# Side-chain substitutions in a minibinder against a plasmid stabilization protein

The target was a plasmid stabilization system protein from Planctomycetota. Its binding site was a mostly helical surface, with a hydrophobic centre bordered by charged and polar side chains.

Target sequence: MWQLSYRPEVEDDLFDAVAWYDDKRLGLGDEFLLEFMAGIQRIRDNPLLFAVATNGLRPCRLKRFSFLIHFDVDGNDILVVALMGGGRDDSGFVHRNG

Starting minibinder, 89 residues: MSEEQKRIMAEYIKKLLKAKEDKEALEIIDEMHRAVFGKDGEEDAELLKTPAGKAIALYVFFRFFFGGAGEEEAEEYRQELLKEIERME

Backbone model:
């Protein structure tokens, strides 16, 4: 059974994105939040299906938004490290994994 | 929303508030979308435009996806959902 946890910075990542999308269209931030949660479910269901990228993290792409959930697997532990727009480099969050 | 849509949504919000697991909560949201808005309209956008829509998403997030750190926030959105149920009934 997988144990999933989040780096504390992920809350800010998420609510920044939610606010950005709400500014574009009322309710769009809530659509984003549901897509994030669906992404987390896909990760929890089969975390090892996501390939390890060169930075050592596994990316899960949201289906309707250009964002990636970056996570790591260690034993039975899943650590969600970052939620970032798909065009951003990883220098701002790889240190979160330690 | 019609009176029937409001009644159905209120019943699903009550069910959501009893959910024990994240998977159950997301399934209830999917069922609510289908039961209230069906295939006849713009189902995803319709739920999230309702007064309750944001509270539904945030309640599930803080209750089931953010662990113990989100319990105070989940309770706040739970109380907001209870108010929305009263408005629909």
């Amino acid at each position: 059974m997988w144990q999933l946890s989040y780096r504390p910075e992920v809350e800010d990542d998420l609510f920044d994105a939610v606010a950005w999308y709400d500014d574009k269209r009322l309710g769009l931030g809530d659509e984003f939040l549901l897509e994030f949660m669906a992404g987390i479910q896909r990760i929890r269901d089969n975390p090892l299906l996501f390939a390890v990228a060169t930075n050592g993290l596994r990316p899960c792409r949201l289906k309707r938004f250009s964002f990636l959930i970056h996570f790591d697997v260690d034993g039975n532990d899943i650590l969600v490290v970052a939620l970032m727009g798909g065009g951003r480099d990883d220098s701002g969050f790889v240190h979160r994994n330690g | 929303m019609s009176e029937e849509q409001k009644r159905i949504m209120a019943e699903y919000i009550k069910k959501l508030l009893k959910a024990k697991e994240d998977k159950e909560a997301l399934e209830i949201i999917d069922e609510m979308h289908r039961a209230v808005f069906g295939k006849d309209g713009e189902e995803d956008a319709e739920l999230l435009k309702t007064p309750a829509g944001k509270a539904i998403a945030l309640y599930v997030f803080f209750r089931f996806f953010f662990g113990g750190a989100g319990e105070e926030e989940a309770e706040e959105y739970r109380q907001e959902l209870l108010k929305e149920i009263e408005r629909m009934e």

All structures and binding outcomes described here were computed rather than measured.

In the starting model, binder helix 3 laid L58, V60, F61, F62 and F65 across a patch that included target L14, F15, L33, F36, M37 and I40. On the flanks, binder D22 paired with target R44, and binder K54 with target D22 and D30. Each step made one or two substitutions in the best design so far, the incumbent, and was judged against it.

## Step 1. Position 65

Changing F to I at position 65 gave a variant predicted to bind far worse. On binder helix 3, F65 had rested against target M37, I40 and Q41, while its backbone hydrogen-bonded to target Y6. The variant could not be placed reliably on the target, but shorter, branched isoleucine plausibly failed to fill the ring's space.

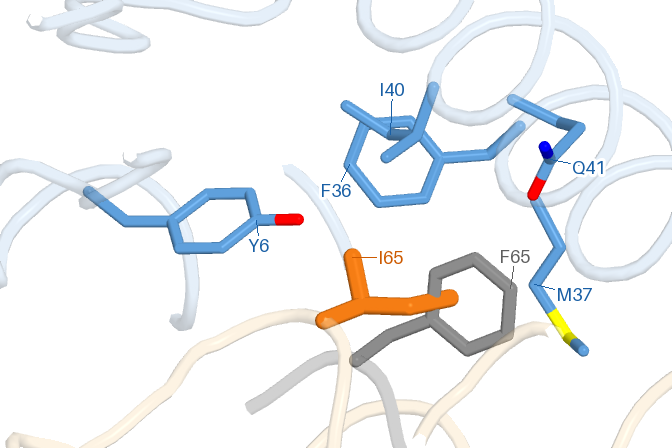
F to I at position 65 near target Y6, M37, I40 and Q41, with the old side chain gray, the new one orange and target residues blue. Throughout, dashed lines are the polar contacts of just the one model drawn; the discussion ignores those that don't recur across predictions.

## Step 2. Positions 29 and 45

With I to H at position 29 and A to M at position 45, the design was predicted to bind far worse. Binder I29 had only grazed target L34, as binder A45 had target E31, and no dependable complex emerged for the variant. Such light contacts did not explain so large a loss.

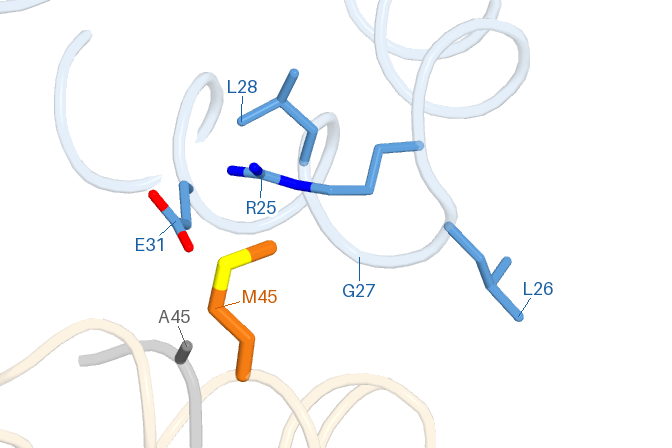
A to M at position 45, beside target R25, G27 and E31.

## Step 3. Position 58

The substitution of L to Y at position 58 produced a design predicted to bind far better, and it became the incumbent. Leucine on helix 3 had contacted target F15 and L33; tyrosine kept the latter contact and hydrogen-bonded to target D30. A large ring with a polar tip probably suited this border between hydrophobic and acidic surface.

Elsewhere, binder F66 gained target Y6 and V10, although some contacts were lost, including the salt bridge from binder K54 to target D22.

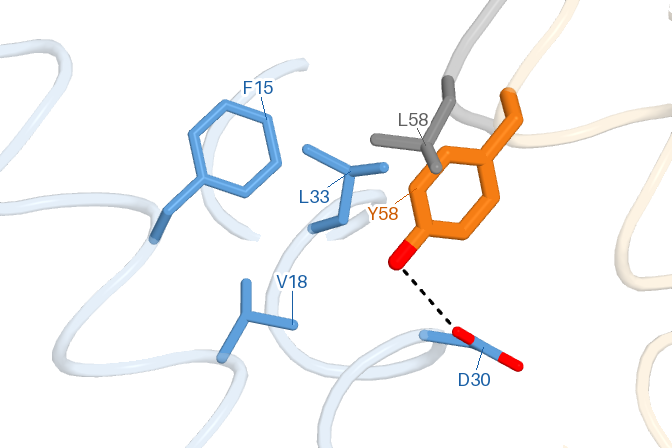
L to Y at position 58, among target F15, V18, D30 and L33.

## Step 4. Positions 26 and 42

Combining L to R at position 26 with E to K at position 42 made predicted binding far worse. Binder L26, on helix 2, had lain against target M37 and Q41, and binder E42 had formed a salt bridge with target K63. The variant's placement was uncertain. Either a charge in a hydrophobic contact or two facing lysines could have been responsible.

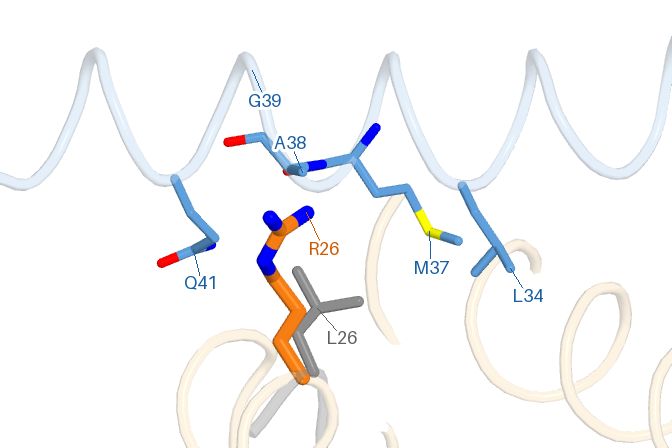
L to R at position 26, overlaid on the earlier pose near target L34, M37 and Q41.

## Step 5. Positions 42 and 58

A variant with E to M at position 42 and Y to N at position 58 was predicted to bind far worse. Binder M42 traded the salt bridge with target K63 for contact with target A38. Binder N58 scarcely reached target D30 and L33, suggesting that it was too short to replace tyrosine, though the two effects could not be separated.

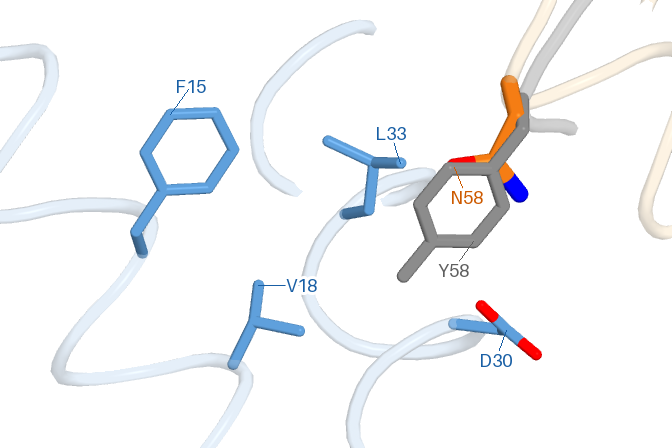
Y to N at position 58, with target F15, V18, D30 and L33.

## Step 6. Position 22

Changing D to K at position 22 left the design predicted to bind far worse. From helix 2, binder D22 had hydrogen-bonded to target Q41 and paired with target R44. No reliable arrangement was found with lysine, which presumably turned attraction to the arginine into repulsion.

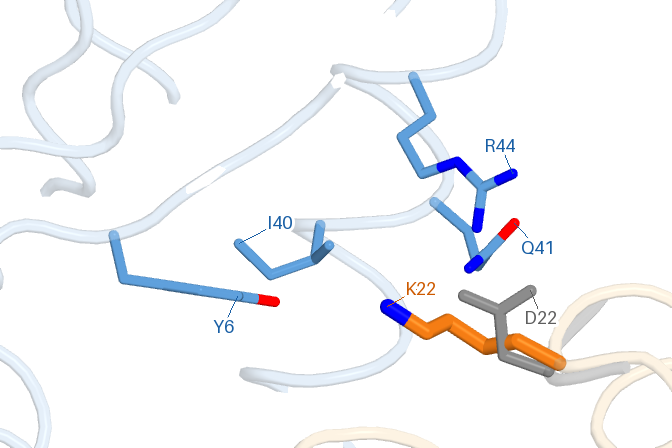
D to K at position 22, overlaid on the earlier pose beside target Q41 and R44.

## Step 7. Positions 42 and 66

The design carrying E to W at position 42 and F to M at position 66 was predicted to bind worse. Binder W42 spread over target L34, M37 and A38, and binder E43 took over the salt bridge to target K63, but binder L26 lost target M37. Binder F66 had touched target Y6, V10, E11 and F36, of which methionine kept only E11. The new packing apparently did not repay these losses.

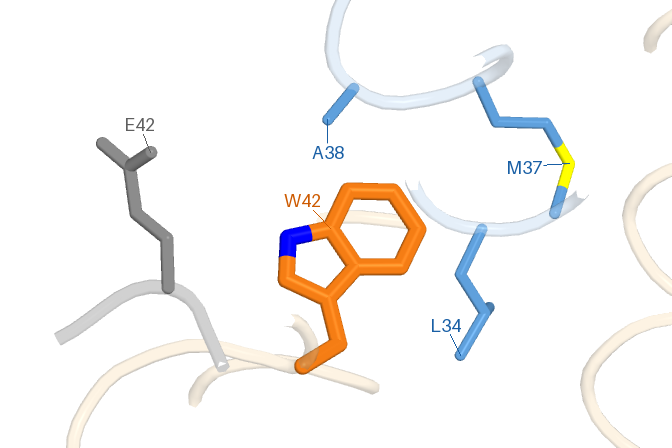
E to W at position 42 near target L34, M37 and A38, with the old binder overlaid on the new pose.

## Step 8. Positions 22 and 66

After D to V at position 22 and F to V at position 66, predicted binding was far worse. The complex could not be modelled with confidence. Binder V22 had no charge to offer target R44, and binder V66 was probably too small to span the surface that phenylalanine had covered.

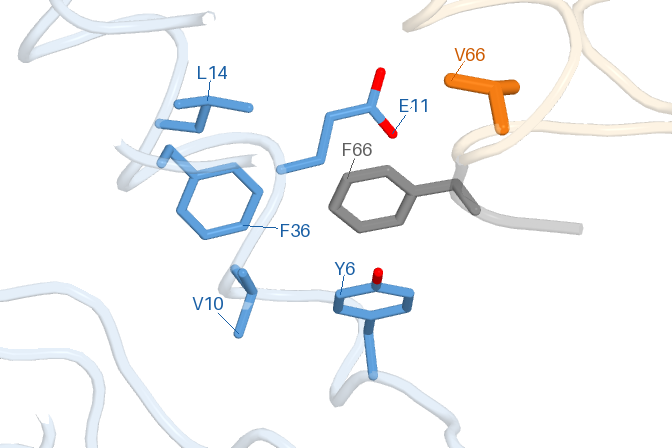
F to V at position 66, near target Y6, V10, E11 and F36.

## Step 9. Positions 22 and 66

Pairing D to Q at position 22 with F to M at position 66 gave a design predicted to bind worse. Binder Q22 kept the hydrogen bond to target Q41 and touched target R44, but could not form a salt bridge. Binder M66 only brushed target E11, and binder Y58 lost its hydrogen bond to target D30. Either substitution could have carried the cost.

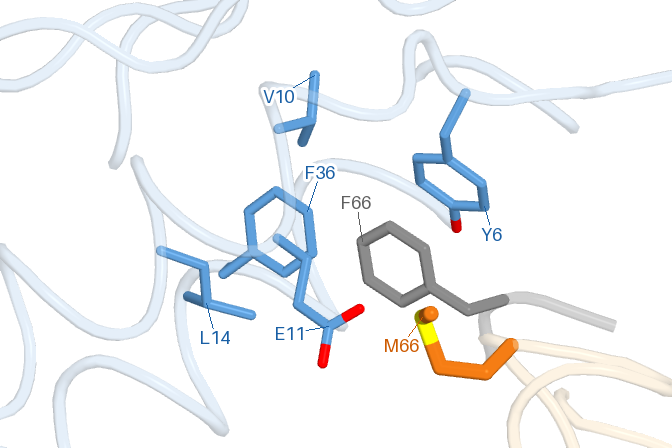
F to M at position 66, with target Y6, V10, E11 and F36.

## Step 10. Positions 22 and 66

With D to E at position 22 and F to V at position 66, the binder was predicted to bind far worse. No trustworthy pose emerged, even though the negative charge was preserved. Both variants containing binder V66 had now fared badly, which cast suspicion on valine, but glutamate's extra length might also have disturbed the pairing with target R44.

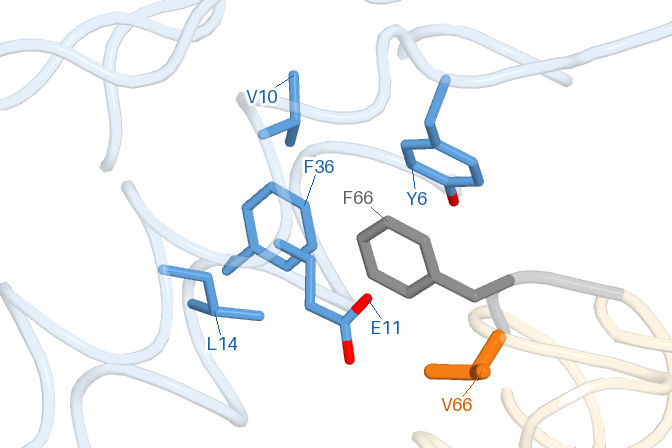
F to V at position 66, shown against target Y6, V10, E11 and F36.

## Step 11. Positions 48 and 66

The variant with L to F at position 48 and F to R at position 66 was predicted to bind better, and both substitutions joined Y58 in the incumbent. Binder F48 set a larger side chain against the same target residues, D30, E31 and L34. Binder R66 exchanged broad packing for a salt bridge with target E11. Either loop change could have helped.

Binder I29 also settled against target L34, and binder K54 regained target D22. Binder Y58 gained target F15 while losing its hydrogen bond, suggesting that tyrosine's value did not rest on that bond alone.

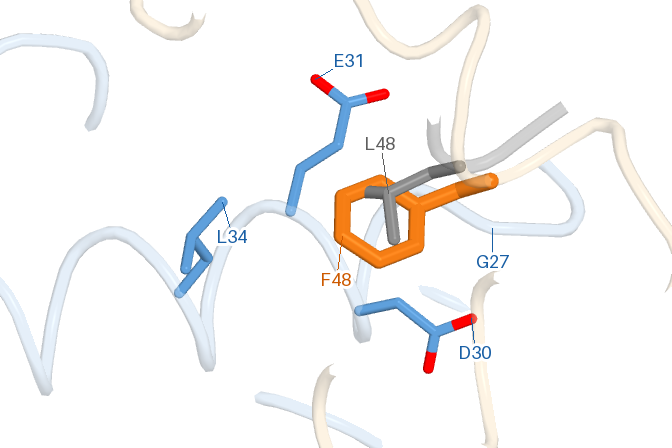
L to F at position 48, beside target G27, D30, E31 and L34.

## Step 12. Positions 65 and 66

Changing F to Y at position 65 and R to N at position 66 made predicted binding far worse. Binder Y65 still covered target M37 and I40, but the backbone hydrogen bond to target Y6 disappeared. Short, neutral binder N66 hardly reached target E11. A new salt bridge from binder D44 to target R64 evidently did not compensate.

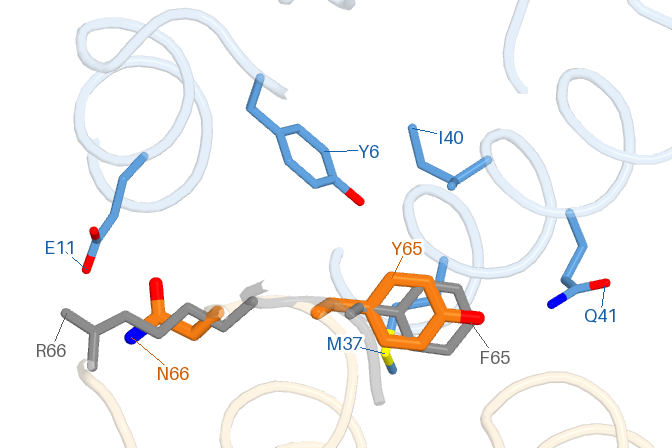
F to Y at position 65 and R to N at position 66, near target Y6, E11, M37 and I40.

## Step 13. Position 43

The substitution of E to L at position 43 yielded a design predicted to bind worse. Glutamate in this binder loop had only skimmed target R64, whereas leucine contacted target E31, E35 and R64 and made a backbone hydrogen bond to the last. However, binder K54 lost its salt bridges to target D22 and D30. Hydrophobic contact with a charged surface was probably a poor exchange for them.

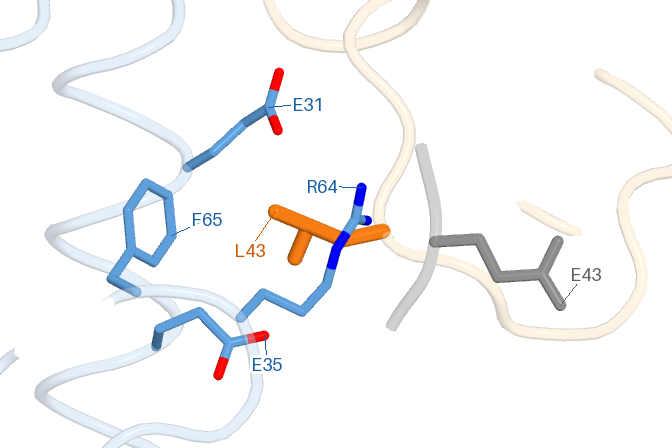
E to L at position 43, among target E31, E35 and R64.

## Step 14. Position 45

With A to K at position 45, the design was predicted to bind about as well as the incumbent, which stayed. Alanine had sat against target E31, while lysine only grazed target E31 and R64. No salt bridge formed despite the nearby acid, and binder D44 came close to the like charge of target E31.

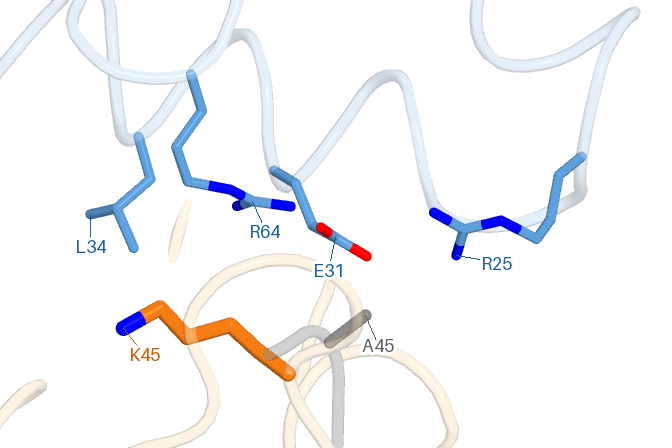
A to K at position 45, near target R25, E31, L34 and R64.

## Step 15. Position 26

Changing L to M at position 26 left predicted binding essentially unchanged, and leucine was retained. Methionine kept target M37 and Q41 and added target L34 and A38, while binder K23 lost target Q41. Either hydrophobic side chain seemed adequate here, and the wider contact brought no clear benefit.

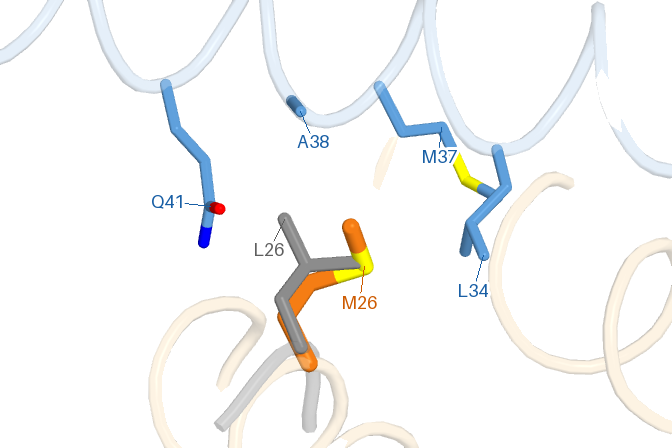
L to M at position 26, against target L34, M37, A38 and Q41.

## Step 16. Positions 43 and 45

A design with E to F at position 43 and A to V at position 45 was predicted to bind far worse. Binder F43 leaned on target R64, which glutamate had scarcely touched, and binder V45 kept alanine's contact with target E31. These contacts did not explain the loss, although added hydrophobic bulk may have suited this charged edge poorly.

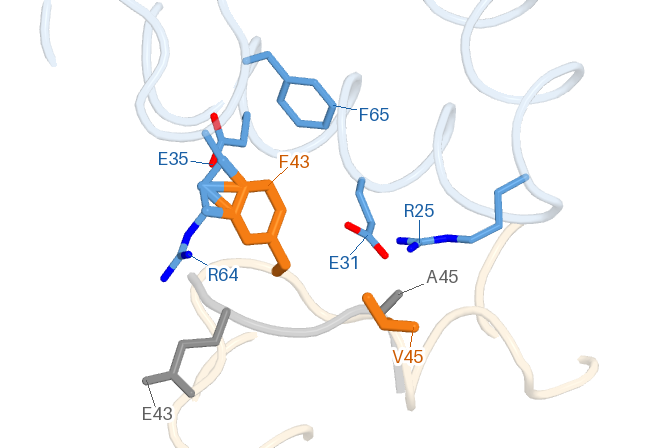
E to F at position 43 and A to V at position 45, near target E31, E35 and R64.

## Step 17. Positions 29 and 58

Together, I to V at position 29 and Y to N at position 58 gave a variant predicted to bind worse. Both side chains shrank: binder V29 nearly lost target L34, and binder N58 made only glancing contact with target F15, D30 and L33. Binder F62 picked up target F15, but looser packing at one or both substituted positions probably outweighed that gain.

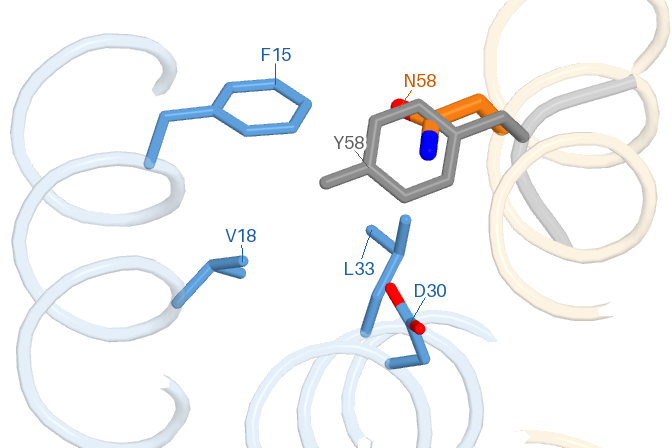
Y to N at position 58, beside target F15, V18, D30 and L33.

## Step 18. Position 43

After E to N at position 43, the design was predicted to bind about the same, and the substitution was not kept. Glutamate's marginal contact with target R64 gave way to no persistent contact. Read with steps 13 and 16, this suggested that polarity mattered more here than charge.

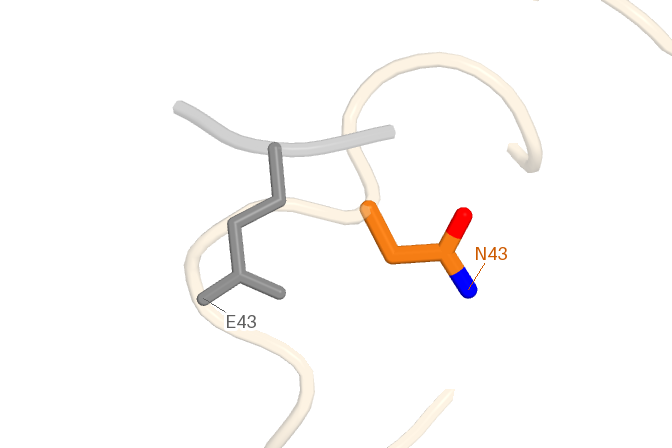
E to N at position 43, with no target residue near enough to draw.

## Step 19. Positions 41 and 61

The variant with G to I at position 41 and F to W at position 61 was predicted to bind better and became the incumbent. In the binder loop, I41 reached target L34, where glycine had made no lasting contact. On helix 3, binder W61 kept target L14, F15, L33 and M37 and added target E11 and F36. Both plausibly covered the hydrophobic centre more fully, but neither was tested alone.

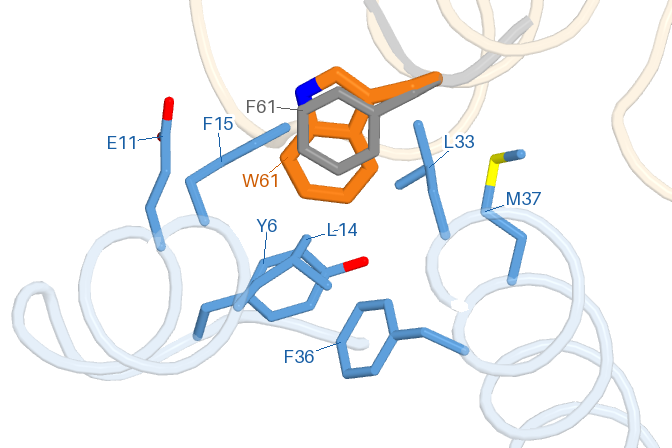
F to W at position 61, among target E11, L14, F15, L33, F36 and M37.

## The final design and what the target favored

The best design came from step 19 and was predicted to bind far better than the start. It carried G to I at position 41, L to F at position 48, L to Y at position 58, F to W at position 61 and F to R at position 66.

Final sequence: MSEEQKRIMAEYIKKLLKAKEDKEALEIIDEMHRAVFGKDIEEDAELFKTPAGKAIAYYVWFRFFRGGAGEEEAEEYRQELLKEIERME

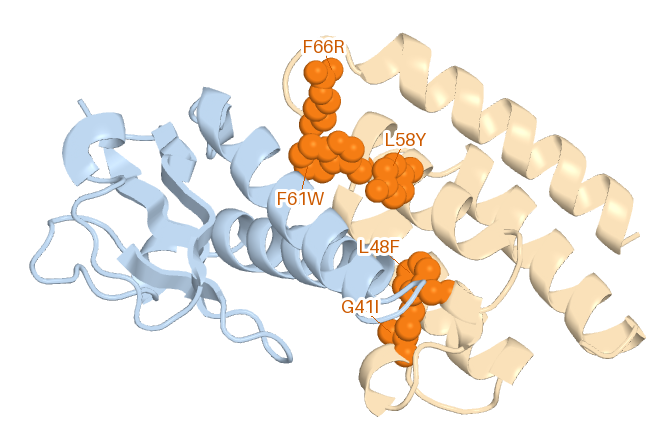
The final complex, with the target pale blue, the binder pale orange and side chains that differ from the start as orange spheres.

The predictions favored large aromatic side chains on binder helix 3: Y58 against target F15 and L33, W61 across the hydrophobic centre, and F65 on target M37 and I40. Single substitutions supported the choices at positions 58 and 65. Around this core, hydrophobic binder residues L26, I29, I41, F48 and V60 covered target L34 and M37, with methionine an acceptable alternative at position 26.

At the rim, the predictions favored complementary charges: binder D22 opposite target R44, binder K54 opposite target D30, and binder R66 opposite target E11. Binder K54 was never varied, however, and R66 was introduced only together with F48.

The predictions argued against reversing the charge at binder position 22, shrinking the rings at 58 or 65, and placing hydrophobic side chains at 43. On the weaker evidence of paired substitutions, they also disfavored a charge at 26 and smaller neutral residues at 66. Extra contact was not enough by itself: the favored designs combined close hydrophobic packing in the centre with charge pairs at its edges.